# Designing a minibinder for UDP-N-acetylglucosamine kinase

The target is UDP-N-acetylglucosamine kinase from Eggerthellaceae.

Target sequence: MAAAPPYILFAGVNGAGKSTLFKSGLWERSTLVPDMPRINSDEILVAHGWDWNDHAAQLRAGREAVHLIRTCLAEKIPFNQESTLTGHGIMRTVASAKRQGFHIVLYYVGIEDPEIANKRIERRVQFGGHGVDPETVRKRARASLDNLVKAVPLCHEVFLFDNTYLLKPVARIAQGDLVRYEMEGLDVSWPDTLMRRLIAASDRELSPRSADGT

Starting binder: MLTAADYADFQSKLDDVVRNNKDSDEADNGAWSLAFEFVKKYGLTDDEYEALADMVEATLLGLGFIQ

Folding the sequences together gives this model.
Amino acid sequence: MAAAPPYILFAGVNGAGKSTLFKSGLWERSTLVPDMPRINSDEILVAHGWDWNDHAAQLRAGREAVHLIRTCLAEKIPFNQESTLTGHGIMRTVASAKRQGFHIVLYYVGIEDPEIANKRIERRVQFGGHGVDPETVRKRARASLDNLVKAVPLCHEVFLFDNTYLLKPVARIAQGDLVRYEMEGLDVSWPDTLMRRLIAASDRELSPRSADGT
Amino acid sequence: MLTAADYADFQSKLDDVVRNNKDSDEADNGAWSLAFEFVKKYGLTDDEYEALADMVEATLLGLGFIQ
């Protein structure tokens, strides 16, 4: 089969565990291609040796990232990126990937309480990692779920994970259909809230059909 | 049709919007509103709009790591 080029998006607020998911091996390796570009503005800035505090260098890294994304989309080059899934820009990229015929795979890592993410960020900073303002994380937690509701219908495959306690798979949505929903042993509410919002946003047949009601 | 001076003016206003907003959500909304204001004012072609949209994304993405 002539394969649509994959676009893989690893999403979740700062401190939710996107890197943990990436390292875990719990995501579908069958969508990887050899030497798949990973597009990340931070990594571009570091790779050039540019000053982290220089606004001109930051803007240049952002321009390079956007240029690479547009090139991959136009030339049908498979690529992946991380995002908080906040703001309008990431939604523009997802919509463009759909228009360009990409096979869109979304991995979303959620947490029940943004204070859990803030505590993880505090610990990361203690060990020399990058910090994020706690109120920004709180706002992004809400905004990312709002965008997730909009993004799910645009994606060919969606994998939801909860990392409130330990990283665990929660759901798989394939071509708009809820294929797997596993809440056993999870004392969290955000996935059920998300499913209700997905149903409400859809005038069509996107409804939860449990393959296993547990 | 936008001139080089118009693109420079857009970038200057975009920088001001991002620097003057206290949080990233307000900066994002303000930056995209600026692009839509240019659409209304000049009646942009699709290519012109996409160029402004790329400028918005580059600015927000690059500066978002420090805010």

Every structure and binding change here is computed rather than measured.

## The binder's second and third helices

Binder Gly62, in helix 3, grazes the target's Ser41, Gln58 and Gly62. Is G62N predicted to be harmful or helpful? Very harmful, apparently, so the starting design remains our reference, the best so far. The mutant cannot be placed with confidence, perhaps because there is no room for asparagine where glycine sat.

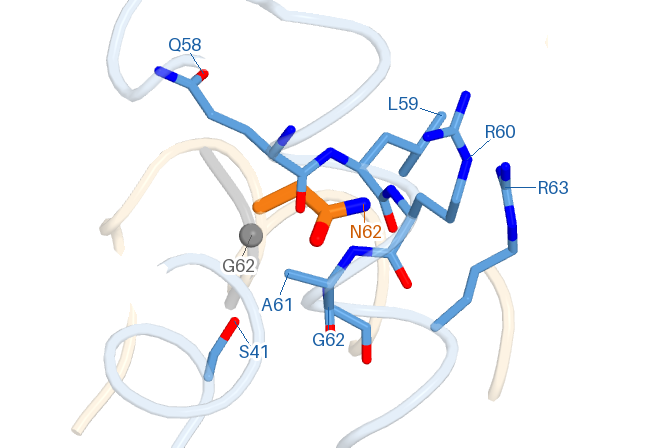
G62N laid onto the earlier pose near target Ser41, Gln58 and Gly62, with the old side chain gray, the new one orange and target residues blue. Throughout, dashed lines are the polar contacts of just the one model drawn; only those that persist from model to model count as bonds in the text.

Binder Trp32, in helix 2, rests against target His88. Would you expect W32Y to hold the target more firmly? Yes, the prediction is firmer binding, and this becomes the reference. Tyr32 keeps His88 and also meets Arg92, suggesting that the smaller ring fits both neighbours better.

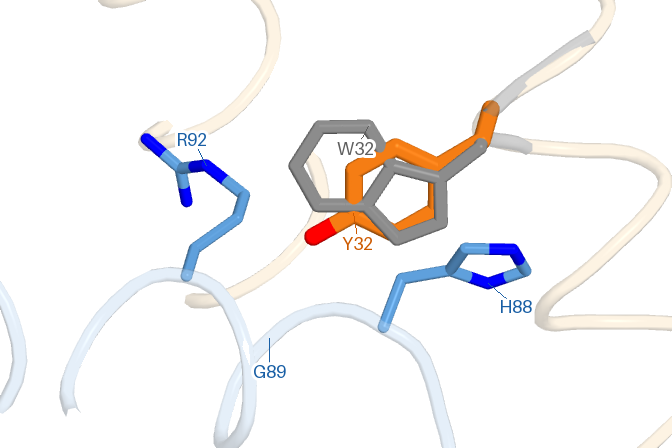
W32Y beside target His88, Gly89 and Arg92.

Binder Asp28, in helix 2, lies against target Gly87 and His88, hydrogen-bonding to the histidine's side chain and backbone. Binder Ala58, in helix 3, touches target Arg63 and Val66. Does D28T/A58D give better predicted affinity? No, far poorer, and we keep the reference. No reliable pose emerges. Disrupted hydrogen bonds or a charge beside Val66 could be responsible, but this mutant cannot separate the two.

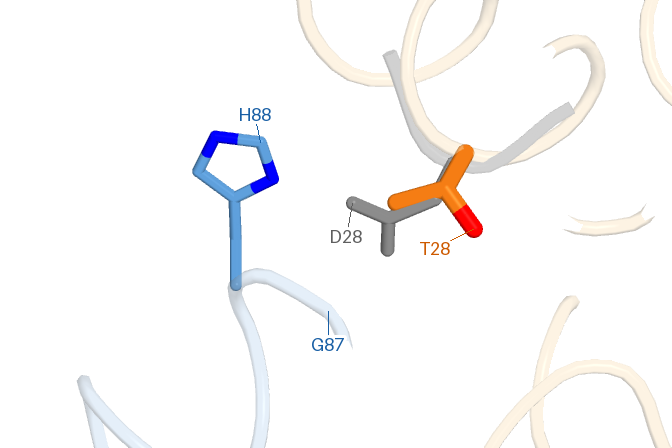
D28T laid onto the earlier pose, near target Gly87 and His88.

## The binder's loops and neighbouring helices

Ile66, in the binder's C-terminal tail, only brushes target Arg140. Is predicted binding lost with I66D? No, it is gained, and we carry the change forward. Asp66 hydrogen-bonds to target Ser83 and Thr84, including the latter's backbone, while binder Gln67 shifts its backbone bond from Ser83 to Asn14. The carboxylate probably anchors the tail among polar groups that isoleucine cannot satisfy.

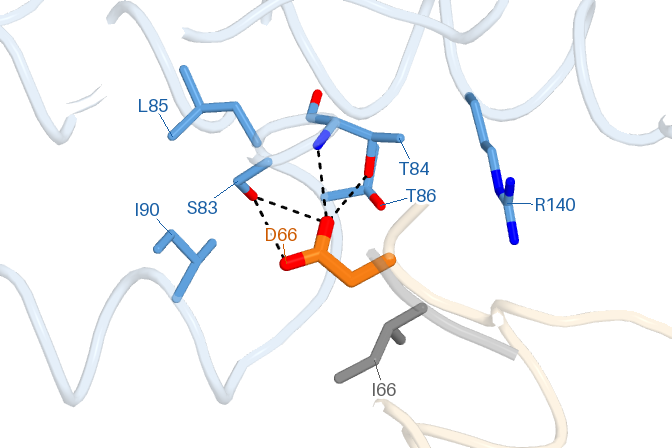
I66D with target Ser83, Thr84 and Arg140.

Binder Asn29, in helix 2, makes glancing contact with target His88. Might N29R be expected to bind more poorly? Yes, poorer binding is expected, so it is dropped. The binder adopts a different pose, with Arg29 just reaching target Arg63. An added positive charge may sit badly against this arginine-rich surface.

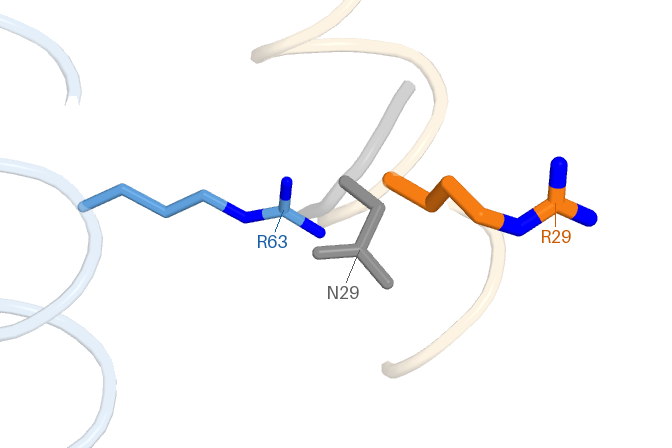
N29R near target Arg63, with the old binder laid onto the new pose.

Binder Lys22 sits in a loop without lasting target contact. Does K22P help or harm in the model? Neither, apparently, and the reference stands. Pro22 also stays clear of the target, and the loop seems to tolerate its rigid ring.

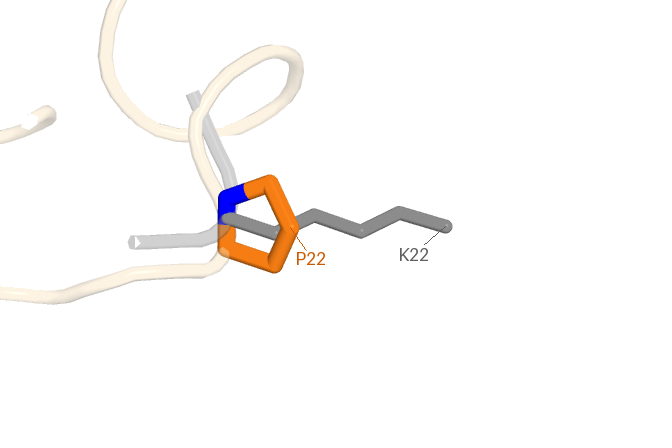
K22P, with no target residue close enough to draw.

Binder Ala53, in helix 3, touches target Arg92 and hydrogen-bonds to it through the backbone. I wonder, does A53L tighten the predicted grip? No, it is about as firm, so alanine stays. Leu53 still meets Arg92, but the backbone bond passes to binder Glu50, and Tyr32 trades Arg92 for target Gly89. The extra bulk seems merely to reshuffle contacts.

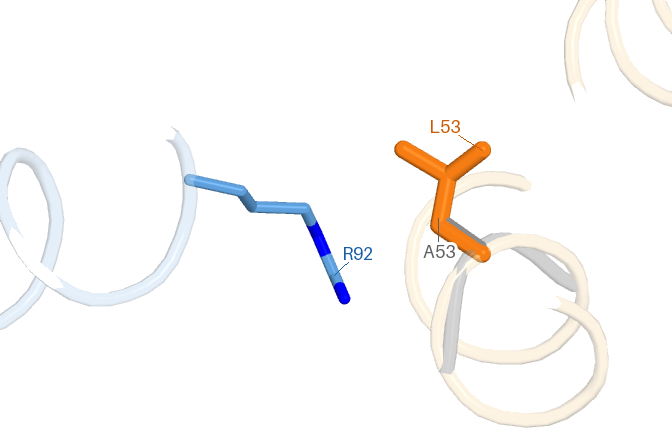
A53L against target Arg92.

In helix 2, binder Asp25 skims target Lys139 and Ala143, while Glu26 has no consistent partner. Does D25V/E26D improve the computed affinity? Yes, and the pair enters the reference. Val25 nestles against target Lys139 and Arg140, Asp26 forms a salt bridge with Lys139, and binder Asp23 gains one with Arg140. These long basic side chains plausibly welcome both nonpolar contact along their stems and acids at their tips, though neither change can be credited alone.

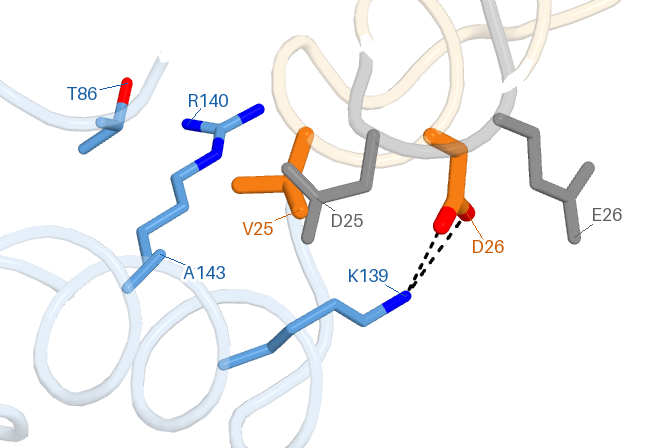
D25V/E26D beside target Lys139, Arg140 and Ala143.

## The binder's third helix and tail

Binder Leu61 lightly touches target Ser41, Ala65, Val66 and Ile69. Does predicted binding decline with L61A? Yes, sharply, so leucine stays. Ala61 makes only a backbone hydrogen bond to Ser41, and binder Glu57 loses contact with Val66. Despite its light contacts, leucine probably fills a largely hydrophobic space that alanine leaves empty.

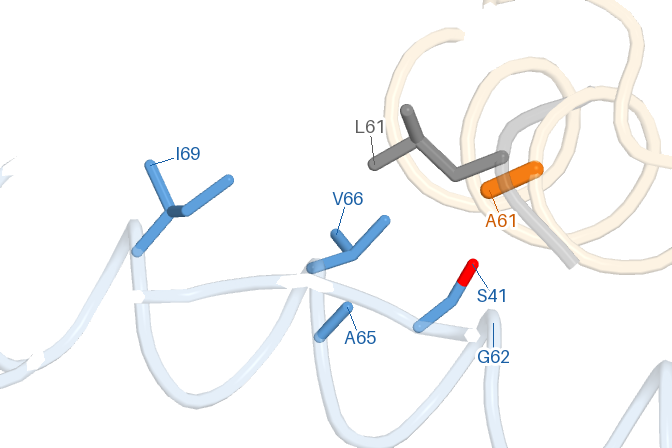
L61A among target Ser41, Ala65, Val66 and Ile69.

Binder Glu50 forms a salt bridge with target Arg92. Should we expect weaker binding from E50D? No, it should be similar, and the reference is unchanged. Asp50 keeps the bridge, so either length of acid appears to serve.

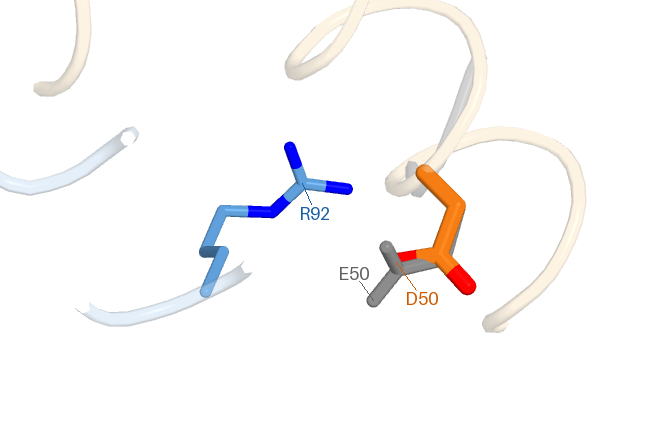
E50D beside target Arg92.

Return to binder Asp66, hydrogen-bonded to target Ser83 and Thr84. Is the reversal D66I predicted to help or harm? Harm, apparently, so we keep aspartate. Ile66 finds no steady partner, supporting the idea that those hydrogen bonds secure the tail.

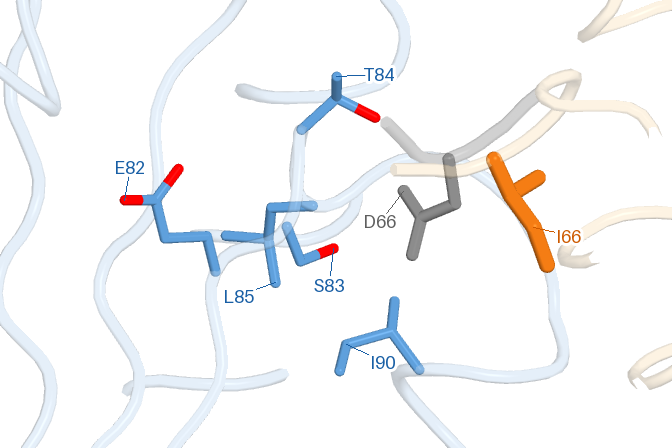
D66I near target Ser83 and Thr84.

Binder Ala58 still sits against target Arg63 and Val66. What do you think: is A58I modelled to bind more firmly? No, about equally, and it is not adopted. Ile58 touches the same residues, so a larger nonpolar group seems to fit without adding much.

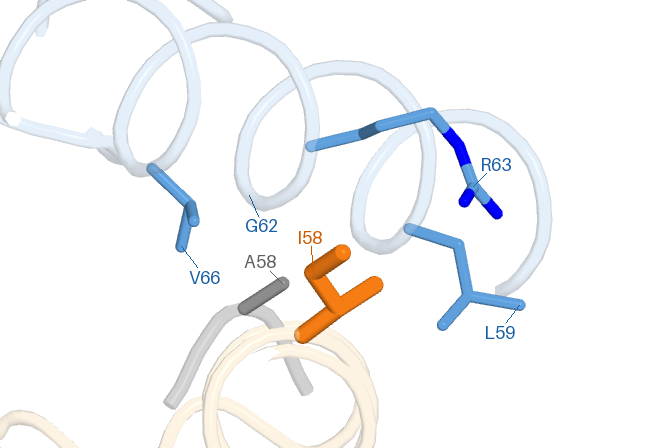
A58I against target Arg63 and Val66.

Binder Leu63 leans on target His55, Gln58 and Leu59. Does L63I offer better predicted affinity? No, poorer, and leucine remains. Ile63 holds none of those contacts steadily. The two residues are isomers, so shape is the likely issue: isoleucine branches nearer the backbone and may not reach this patch.

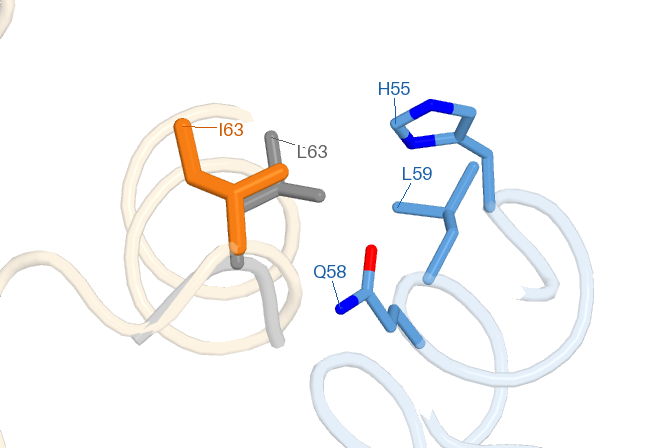
L63I near target His55, Gln58 and Leu59.

Binder Glu57 touches target Val66 and Gly89 and forms salt bridges with Arg70 and Arg92. Is binding lost in the model with E57I? Yes, by a wide margin, so the reference holds. Ile57 retains Val66 and Gly89 but neither bridge, and binder Leu63 slips off target Gln58 and Leu59. That distant loss suggests that isoleucine's branching may disturb how the helix sits.

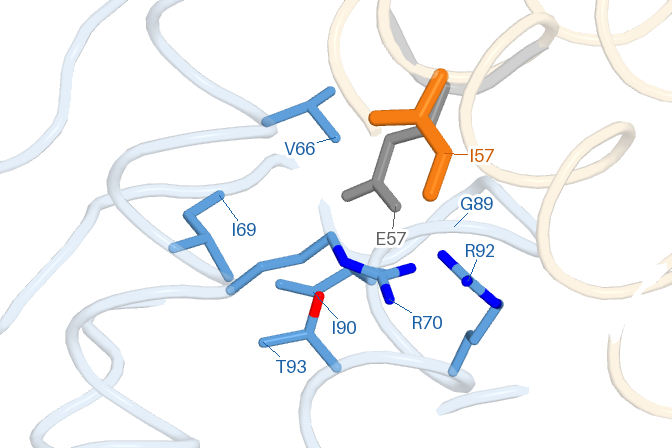
E57I among target Val66, Arg70, Gly89 and Arg92.

## The target's basic patches and His88 loop

Binder Asp23, in a loop, touches target Thr136 and forms salt bridges with Lys139 and Arg140, while Phe65, in the tail, has no regular contact. Might D23Y/F65R be expected to bind less well? Yes, weaker binding is expected, and both changes are discarded. Tyr23 lies against target Glu135 and Lys139, and Arg65 makes a backbone hydrogen bond to Arg140. Losing the bridges and adding positive charge near a basic patch could each contribute.

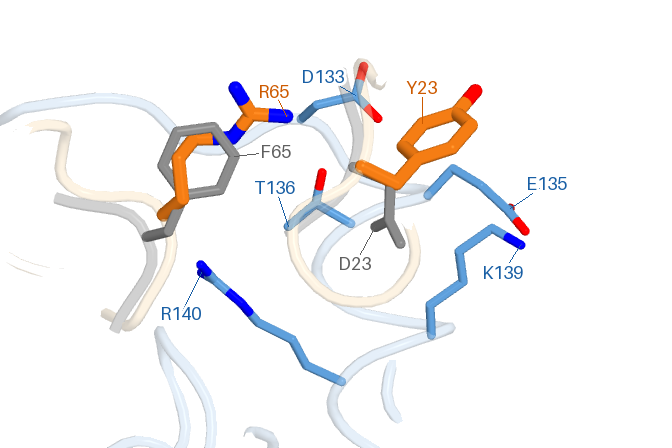
D23Y/F65R near target Glu135, Thr136, Lys139 and Arg140.

Consider binder Glu57 again, with its bridges to target Arg70 and Arg92. Is E57L harmful or helpful to predicted binding? Neither, apparently, so glutamate stays. Like isoleucine, Leu57 keeps Val66 and Gly89 and forfeits both bridges, yet this time binder Leu63 holds its contacts. Lost charge alone therefore cannot explain E57I. More likely, leucine, which favors helices and branches farther out, fits where isoleucine does not.

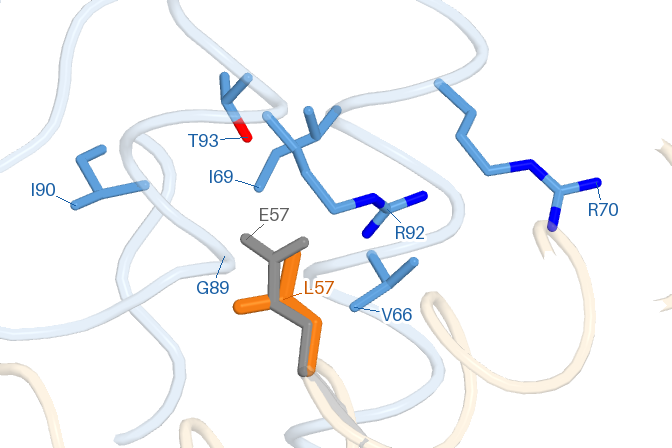
E57L among target Val66, Arg70, Gly89 and Arg92.

Binder Asp28 hugs target Gly87 and His88, hydrogen-bonding to both the side chain and backbone of His88. Would you predict a firmer hold from D28E? No, the predicted hold is far weaker, and aspartate stays. Glu28 still touches Gly87 and bonds to the backbone of His88 and Gly89, but loses the histidine side chain. With charge unchanged, the extra methylene probably spoils a precise fit.

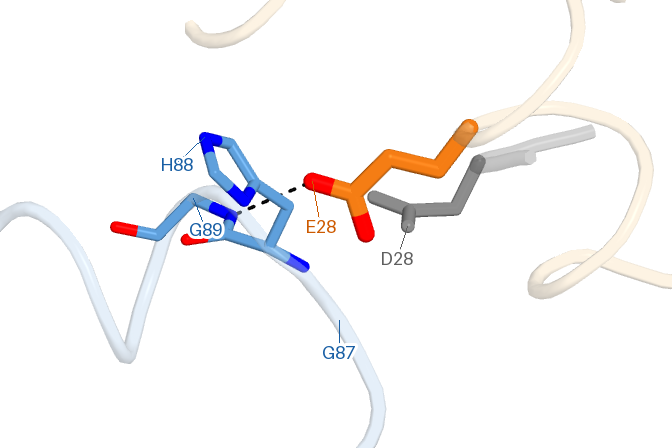
D28E beside target Gly87, His88 and Gly89.

## The resulting interface

The best design carries W32Y/I66D together with D25V/E26D. Its modelled interface is confident, and it is predicted to bind far better than the starting binder.

Final binder: MLTAADYADFQSKLDDVVRNNKDSVDADNGAYSLAFEFVKKYGLTDDEYEALADMVEATLLGLGFDQ

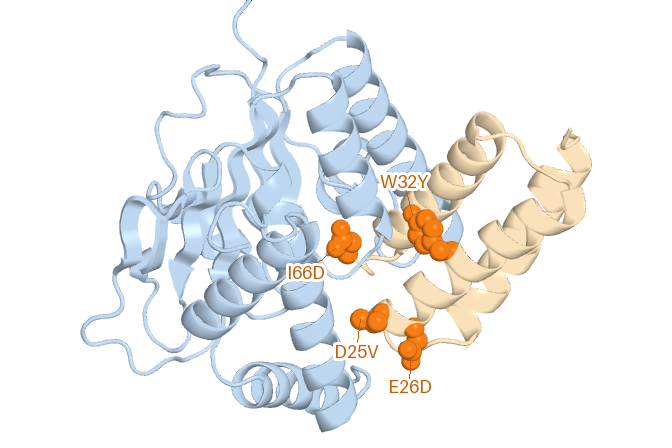
The final complex, with the target pale blue, the binder pale orange and side chains that differ from the start as orange spheres.

So what does this target want? The predictions favor short acids at its polar loops: binder Asp28 at target His88, and Asp66 at Ser83 and Thr84. Binder Tyr32 is preferred to tryptophan for spanning target His88 and Arg92.

At target Lys139 and Arg140, they favor the binder's Asp23, Val25 and Asp26 as a group, combining negative charge with nonpolar contact. Binder Glu50, Asp54 and Glu57 meet the basic patch of target Arg70 and Arg92, although aspartate serves at 50, leucine serves at 57, and 54 is untested.

Along the rest of the binder's third helix, the predictions favor leucines at 61 and 63 with glycine between them, while 53 and 58 accept larger nonpolar residues without gain. They argue against shrinking Leu61, replacing Gly62 with asparagine, lengthening Asp28, and placing arginine at 29 or isoleucine at 57, 63 or 66.